# Reshaping a minibinder against a DoxX family protein

A tryptophan stands out at this site on a DoxX family protein, beside a lysine and a helical surface rich in alanine and leucine. The binder is a helical minibinder of 91 residues. All structures and binding changes here are computed predictions, not experimental observations.

Target sequence: MNARDLTWQLPLRLTAGTYIVDSGLHKWNPDEETAKQLHGFAAGTYPFLGAVPPVTFSKALAAGETLLGAALLVPAVPARLAGLGLLGFGAGLLGLYAKTPGMRRPGTPFPTQDGVSLAKDSWLVAIGAALVLGDRR

Starting binder: SFAEKMERNFKKALEYLEKFSDKTFEKLVERGGEKVAEFFGGSEEMKEIMKFILRKYKKDGDILAIALVVAAGWDLFEDVLEELDAEEEAQ

Predicted complex (target, then binder):
């Protein structure tokens, strides 16, 4: 990462990266109720996950989030590649938001109280897009 | 569909992983780590993180977690799994 990259990349990569790493690290030894809730959302979209224990699914998410957060924080990882990973991650979570009953207020794209966390993943998509587009490649 | 592709890849990953010896799994760790590093611009840090994750799951006996991770990264892992399967059959 060069000096020019520090003026625009650093706030995006540090804030998103540290948040995502922390989120991933907490999923290695998850709270059982949180693991059941996350697993229930995912299994609604991917029925084969019904054969996977909620804690096991949480550990797989932990891996994905740890890798993604690290890609954002490691300066040697190009912003374009970290940004693409973040776009995919955010889009996947917004997919869950769009497909999960009770997350959106009827007739609008805006969240119920239960959907607020997933709705905010639109910010991760925006950060990912900024990293991809801002990397002059 | 994408969900059907994920399920297929998960089942394939699990089939390979259930056959692999500990020696073959360590080769998956090394070669899988290299694929992840290549994906992230050649980063040695990303390589070592991926290797740590795979070894952790193996130590914990979480073969289903390994299969999920491999299925999620199928484009990176497929050729490695096929190579290792062929090598293990030759032994």
């Amino acid at each position: 990462m060069n000096a020019r990259d520090l003026t625009w990349q650093l706030p995006l990569r540090l804030t998103a990266g540290t948040y995502i790493v922390d989120s991933g690290l907490h999923k290695w030894n998850p709270d059982e109720e949180t693991a059941k809730q996350l697993h229930g959302f995912a299994a609604g979209t991917y029925p084969f996950l019904g054969a996977v224990p909620p804690v096991t699914f949480s550990k797989a998410l932990a891996a994905g989030e740890t890798l993604l957060g690290a890609a954002l924080l490691v300066p040697a990882v190009p912003a374009r590649l970290a940004g693409l990973g973040l776009l995919g991650f955010g889009a996947g979570l917004l997919g869950l938001y769009a497909k999960t009953p009770g997350m959106r207020r009827p007739g609008t794209p805006f969240p119920t109280q239960d959907g607020v966390s997933l709705a905010k993943d639109s910010w991760l998509v925006a950060i990912g897009a900024a990293l991809v587009l801002g990397d002059r490649r | 569909s994408f969900a059907e592709k994920m399920e297929r890849n998960f089942k394939k990953a699990l089939e390979y992983l259930e056959k692999f010896s500990d020696k073959t799994f360590e080769k998956l760790v090394e070669r899988g780590g290299e694929k992840v590093a290549e994906f992230f611009g050649g980063s040695e840090e990303m390589k070592e993180i991926m290797k740590f994750i795979l070894r952790k799951y193996k130590k914990d006996g979480d073969i289903l977690a390994i299969a999920l991770v491999v299925a999620a990264g199928w484009d990176l892992f497929e050729d490695v799994l096929e190579e290792l399967d062929a090598e293990e059959e030759a032994q």

The tryptophan is target W28 and the lysine is target K59. Binder helix 3 runs past both and over target A63, L67 and A70. Helix 1 covers target Y46 and F48, helix 2 reaches target A71 and V77, and helix 4 rests on target F57 and A60. Substitutions always refer to the binder, and each step starts from the best design so far.

## Step 1: F20M+I53T+V70I

I53 in helix 3 lies against target W28, A63 and L67, while loop residue F20 and V70 in helix 4 make no steady contact. When these substitutions are applied, predicted binding weakens sharply, and no reliable complex emerges. A hydroxyl in this greasy patch may be costly, but its effect is not isolated.

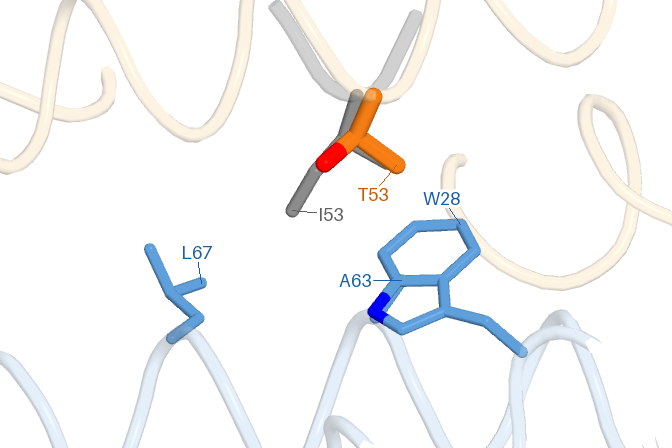
I53T beside target W28, A63 and L67, with the old side chain gray, the new one orange and target residues blue. In every panel, a dashed line is a polar contact in that particular model; some don't hold up in repeat predictions, and the text doesn't count them.

## Step 2: K56M

K56 in helix 3 leans on target W28. K56M is predicted to render the binder more potent than the starting design, and it is carried forward. Methionine touches the same tryptophan, so the gain probably comes from chemistry: it offers the indole ring a flexible, nonpolar chain with no charge to desolvate.

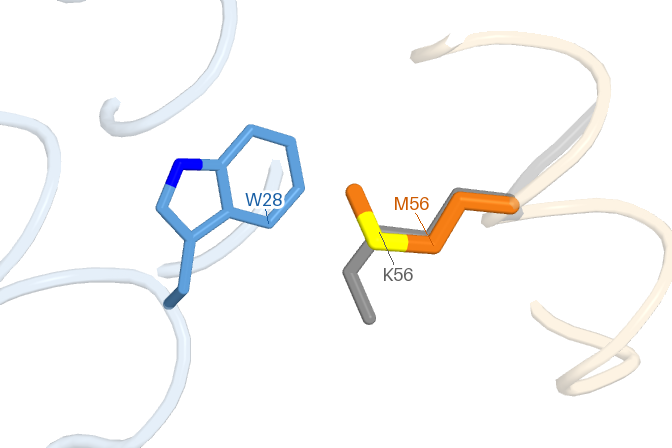
K56M next to target W28.

## Step 3: F40L+I49T+L64A

F40 in helix 2 contacts target A71 and V77, I49 in helix 3 meets target L67, and L64 in helix 4 grazes target A51, P53 and T56. This variant is expected to bind far less tightly than the best design so far. All three side chains shrink, but without a dependable bound structure, the contacts cannot explain the loss.

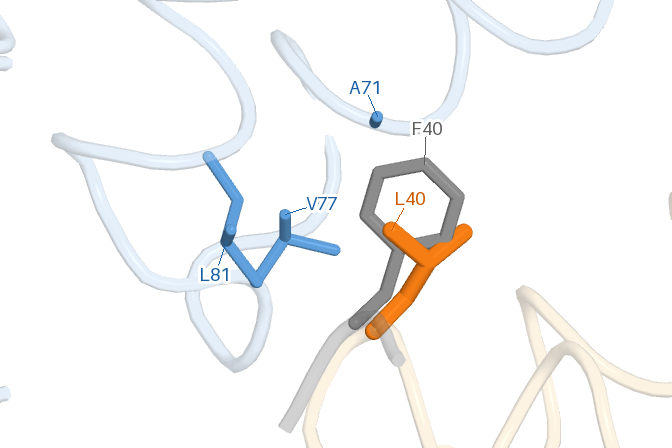
F40L with target A71, V77 and L81.

## Step 4: A3L+F10H+F40Y

In helix 1, A3 touches target Y46 and F10 touches target F48 and V52, while F40 faces target A71 and V77. As far as predicted binding goes, the set is strongly detrimental, leaving the binder's placement uncertain. Both phenylalanines become more polar rings, which may suit their hydrocarbon neighbors poorly.

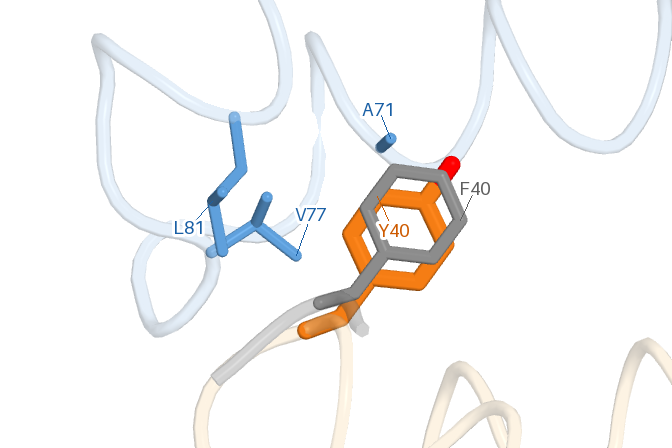
F40Y with target A71, V77 and L81.

## Step 5: M46W+D60E+L68M

M46 in helix 3 spans target L67, A70, A71 and V77, and D60 brushes target K59. L68 in helix 4 nestles among target F48, L49, V52, F57 and A60. The variant is predicted to be much less able to bind, with no convincing complex. Tryptophan may be too bulky for the space methionine fills, though the other changes could contribute.

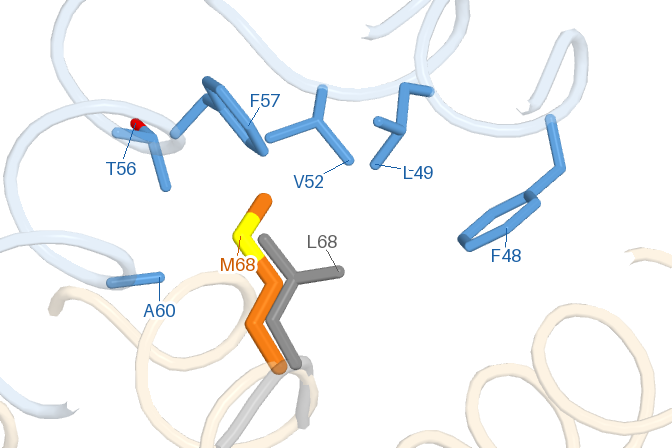
L68M, laid onto the earlier design's pose, among target F48, L49, V52, F57 and A60.

## Step 6: E7A+M50Q+Y57Q

E7 rests on target F48, and M50 on target L67. Y57 in helix 3 contacts target W28, K59 and A63, and hydrogen bonds to that lysine's backbone. With this set applied, modelled binding falls steeply and the docking becomes unreliable. The glutamines plausibly put polar amides where the target presents nonpolar surface.

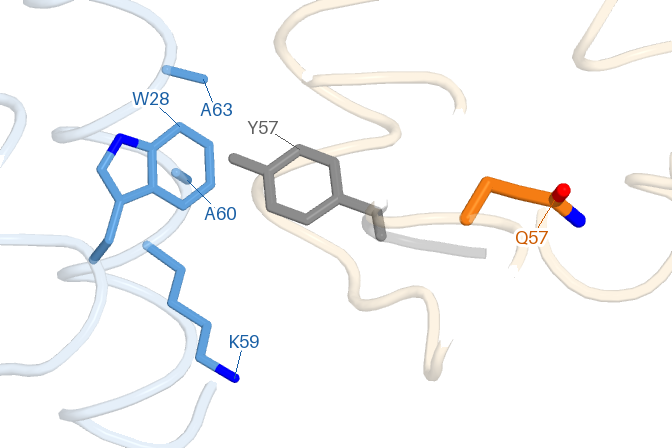
Y57Q, overlaid on the earlier pose, near target W28, K59, A60 and A63.

## Step 7: F2D+E45K+D62Y

F2 lies on target Y46, E45 in helix 3 meets target V74, and loop residue D62 forms a salt bridge with target K59. These changes are expected to render the binder far less potent. No clear binding mode remains, perhaps because an aromatic contact and a charge pair are removed together.

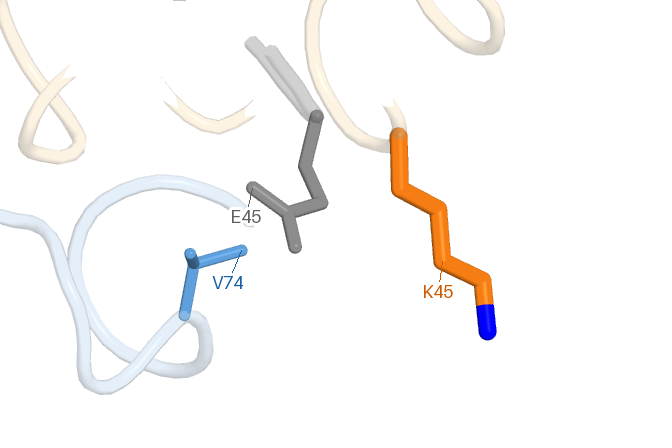
E45K, overlaid on the earlier pose, beside target V74.

## Step 8: F39Y+L64S+L68V

F39 in helix 2 skims target L81, L64 skims target A51, P53 and T56, and L68 sits in the cluster around target F57. This variant is computed to bind much less tightly, without a settled orientation. Valine may be too short to fill leucine's place, although it is not tested alone.

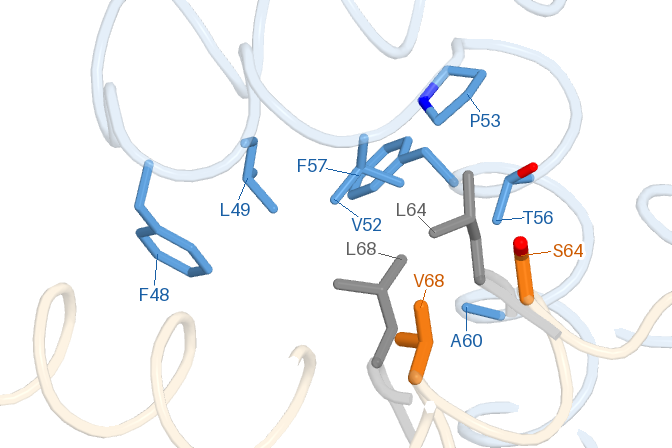
L68V and L64S with target F48, L49, V52, P53, T56, F57 and A60.

## Step 9: E7L+F40M+I53R

E7 touches target F48, F40 touches target A71 and V77, and I53 touches target W28, A63 and L67. For predicted binding, the combination is highly detrimental and yields no trustworthy complex. Arginine is a reasonable suspect, since it brings length and charge into a close, nonpolar contact.

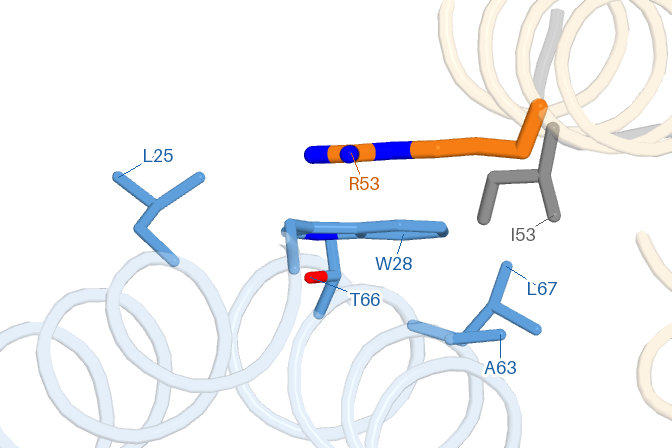
I53R, overlaid on the earlier pose, among target L25, W28, A63, T66 and L67.

## Step 10: G41Y+E45S+M50E

Loop residue G41 just reaches target P78 and L81, while E45 contacts target V74 and M50 contacts target L67. The variant is expected to be far less able to bind, and its position is unresolved. A carboxylate against leucine could be expensive, as could losing glycine's backbone freedom in the loop.

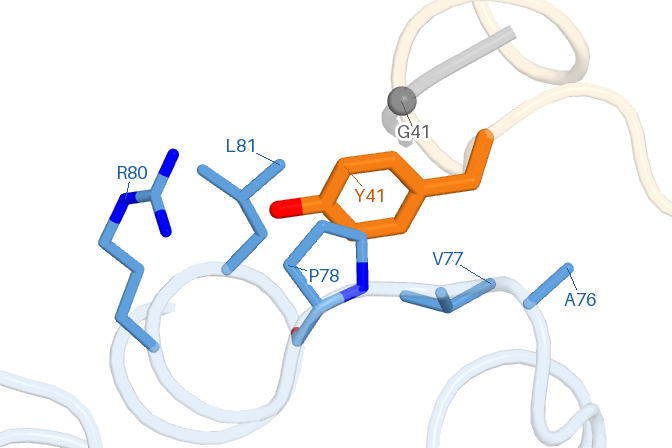
G41Y, overlaid on the earlier pose, near target A76, V77, P78, R80 and L81.

## Step 11: F10L+F40L+A65Q

F10 covers target F48 and V52, F40 covers target A71 and V77, and A65 in helix 4 lightly touches target T56 and A60. When all three change, computed binding drops greatly, with no credible docking. Glutamine may crowd the facing helix, or the smaller residue at position 10 may leave a gap.

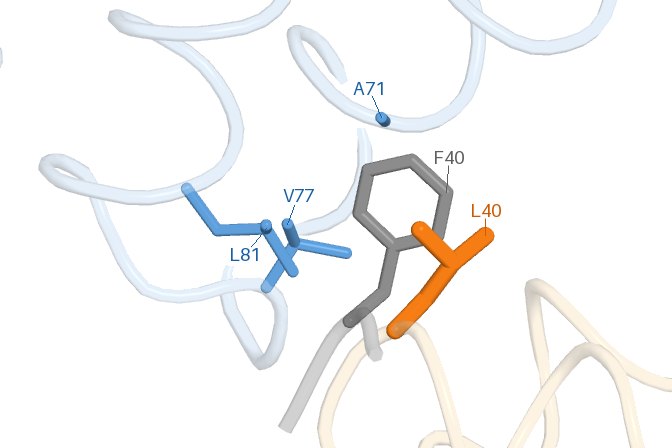
F40L beside target A71, V77 and L81.

## Step 12: F40R+L64D+V69F

F40 meets target A71 and V77, L64 lies at the rim near target P53, and V69 in helix 4 sits on target A60. The set is predicted to render the binder much less potent, and no firm complex results. New charges near nonpolar residues and a large ring against alanine are all possible causes.

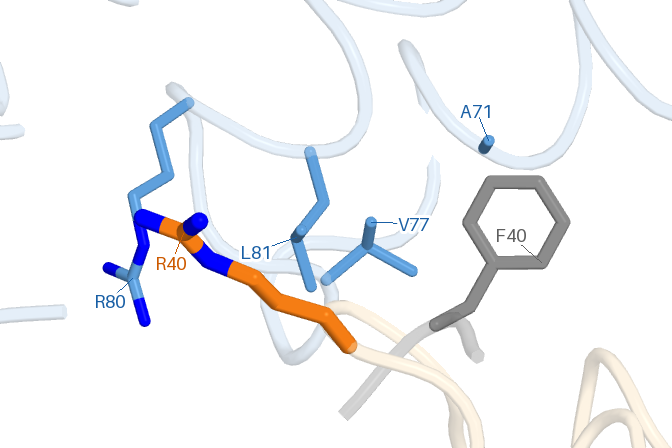
F40R, overlaid on the earlier pose, with target A71, V77, R80 and L81.

## Step 13: F20L+I53A+Y57L

The best design so far still carries only K56M. F20 has no steady target contact, I53 touches target W28, A63 and L67, and Y57 touches target W28, K59 and A63, with its backbone hydrogen bond to the lysine. This variant is predicted to bind more tightly, and all three substitutions are kept.

A53 now contacts only target W28, and L57 contacts target W28 and K59 without the hydrogen bond. Elsewhere, binder D60 gains a salt bridge with target K59, and binder A65 settles onto target A60. Smaller nonpolar side chains may let the helices seat more closely, though no single substitution can take the credit.

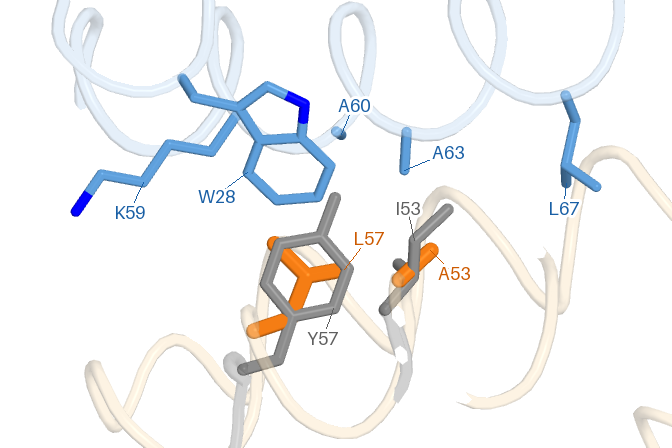
Y57L and I53A with target W28, K59, A60, A63 and L67.

## Step 14: F40Y+L64V+L68V

F40 now contacts target A71, V77 and L81, L64 grazes the target loop around P53, and L68 meets target L49, V52, F57 and A60. In terms of modelled binding, the set is severely detrimental and gives no reliable arrangement. F40Y and L68V each appeared in an earlier large loss, suggesting that the added hydroxyl or the shorter reach is unwelcome.

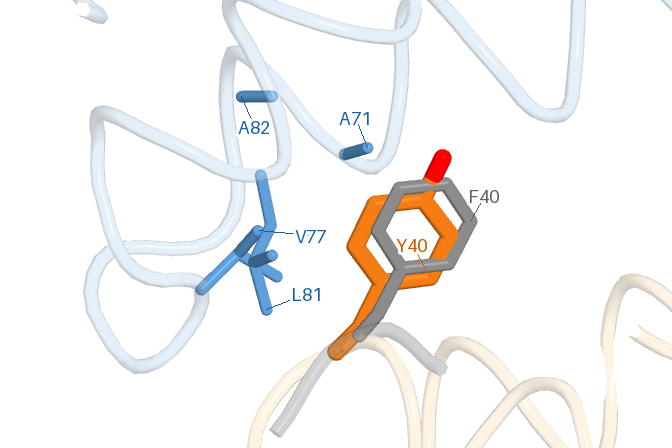
F40Y near target A71, V77, L81 and A82.

## Step 15: L64A

L64 makes only glancing contact with target A51, V52, P53 and T56. L64A is predicted to leave the binder about as able to bind, and it is not adopted here. Alanine retains just a light touch on target T56, so the leucine apparently contributes little.

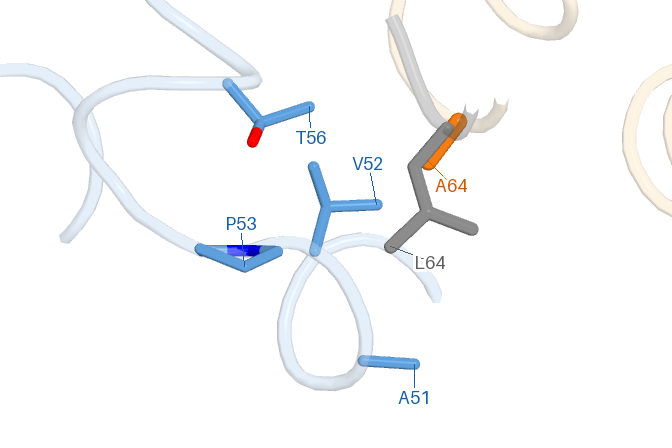
L64A with target A51, V52, P53 and T56.

## Step 16: F2Y+E45D+L68M

F2 rests on target Y46, E45 on target V74, and L68 on target L49, V52, F57 and A60. When these substitutions are applied, binding is expected to weaken, so they are dropped. Each new residue keeps the same partners, and the contacts do not explain the decline.

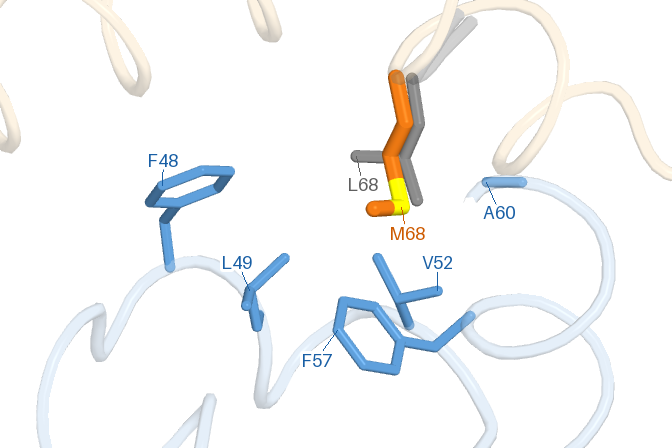
L68M among target F48, L49, V52, F57 and A60.

## Step 17: F10L+F40D+L64Y

F10 contacts target F48 and V52, F40 contacts target A71, V77 and L81, and L64 brushes the target loop around P53. The changes are computed to render the binder far less potent, with no well-defined complex. Aspartate facing a hydrophobic patch is a likely contributor.

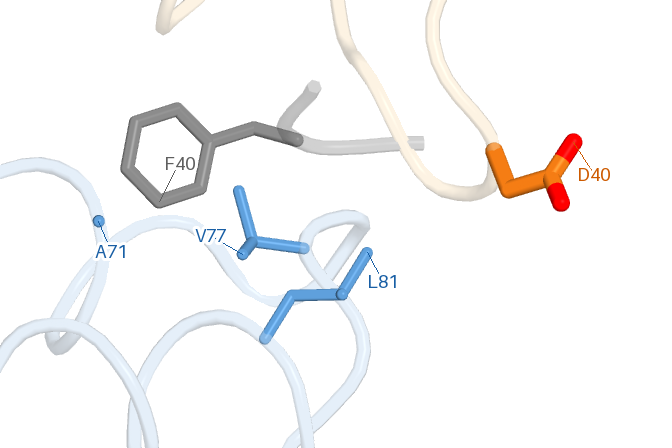
F40D, overlaid on the earlier pose, facing target A71, V77 and L81.

## Step 18: F40L+I49T+L64A

The substitutions of step 3 return in a different background. Here F40 touches target A71, V77 and L81, I49 touches target L67 and A70, and L64 remains peripheral. This variant is predicted to bind more tightly than the best design so far, and it is kept.

L40 holds target V77 and L81, T49 adds target T66 to its partners, and A64 grazes target T56. Binder M46 trades target L67 for V74, binder A53 leaves target W28, and binder L68 leaves target V52. L64A alone was about neutral, which points tentatively to the other two substitutions. Since the same set was a large loss before F20L+I53A+Y57L, those changes may have reseated the binder so that smaller side chains fit here.

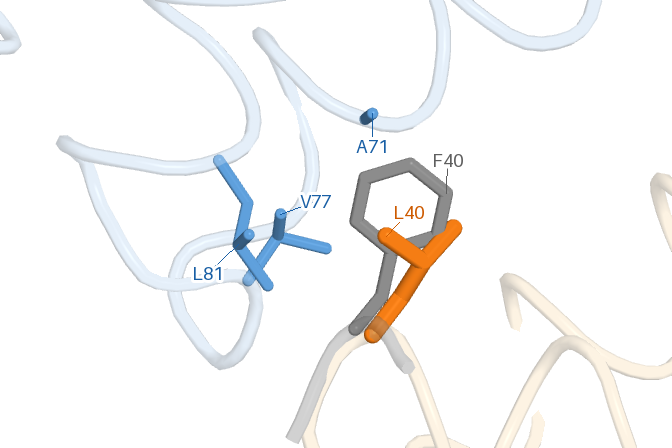
F40L facing target A71, V77 and L81.

## The resulting design

The best design overall comes from step 18 and carries F20L+F40L+I49T+I53A+K56M+Y57L+L64A. It is predicted to bind far better than the start, with a confidently modelled interface.

Final binder: SFAEKMERNFKKALEYLEKLSDKTFEKLVERGGEKVAEFLGGSEEMKETMKFALRMLKKDGDIAAIALVVAAGWDLFEDVLEELDAEEEAQ

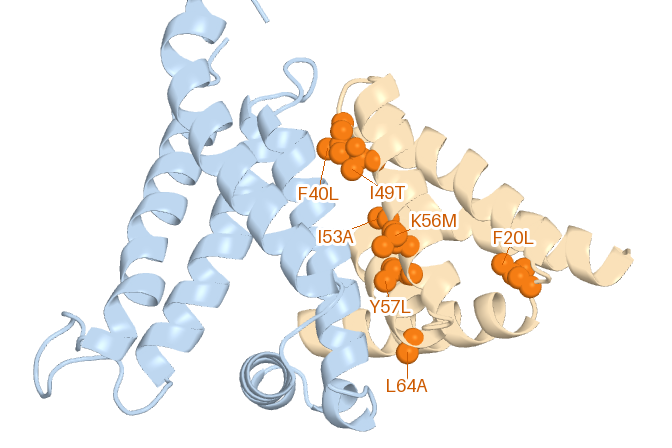
The whole final complex, with the target pale blue, the binder pale orange and side chains that differ from the start as orange spheres.

## What this target wants from a binder

The predictions favor a mostly nonpolar face with modest side chains along helix 3. Target W28 takes binder M56 and L57, and methionine at 56 is the only gain isolated by a single substitution. Small A53 sits over target A63, while binder M46, T49 and M50 cover the stretch around target L67 and A70. Acidic D60 and D62 on the binder pair with target K59.

On the flanks, the favored design keeps aromatic F2 and F10 against target Y46 and F48, leucine at 68 in the cluster around target F57, and compact A65 and V69 over target A60. Position 40 suits a hydrophobic residue facing target V77 and L81, phenylalanine or leucine depending on the background. Alanine suffices at 64.

The predictions argue against charge at binder positions 40, 50 and 53, extra bulk at 46, 65 and 69, and replacing F10 or L68. These warnings come from grouped substitutions, so each is tentative. They also depend on context, since the same substitutions can lower predicted binding in one design and raise it in another.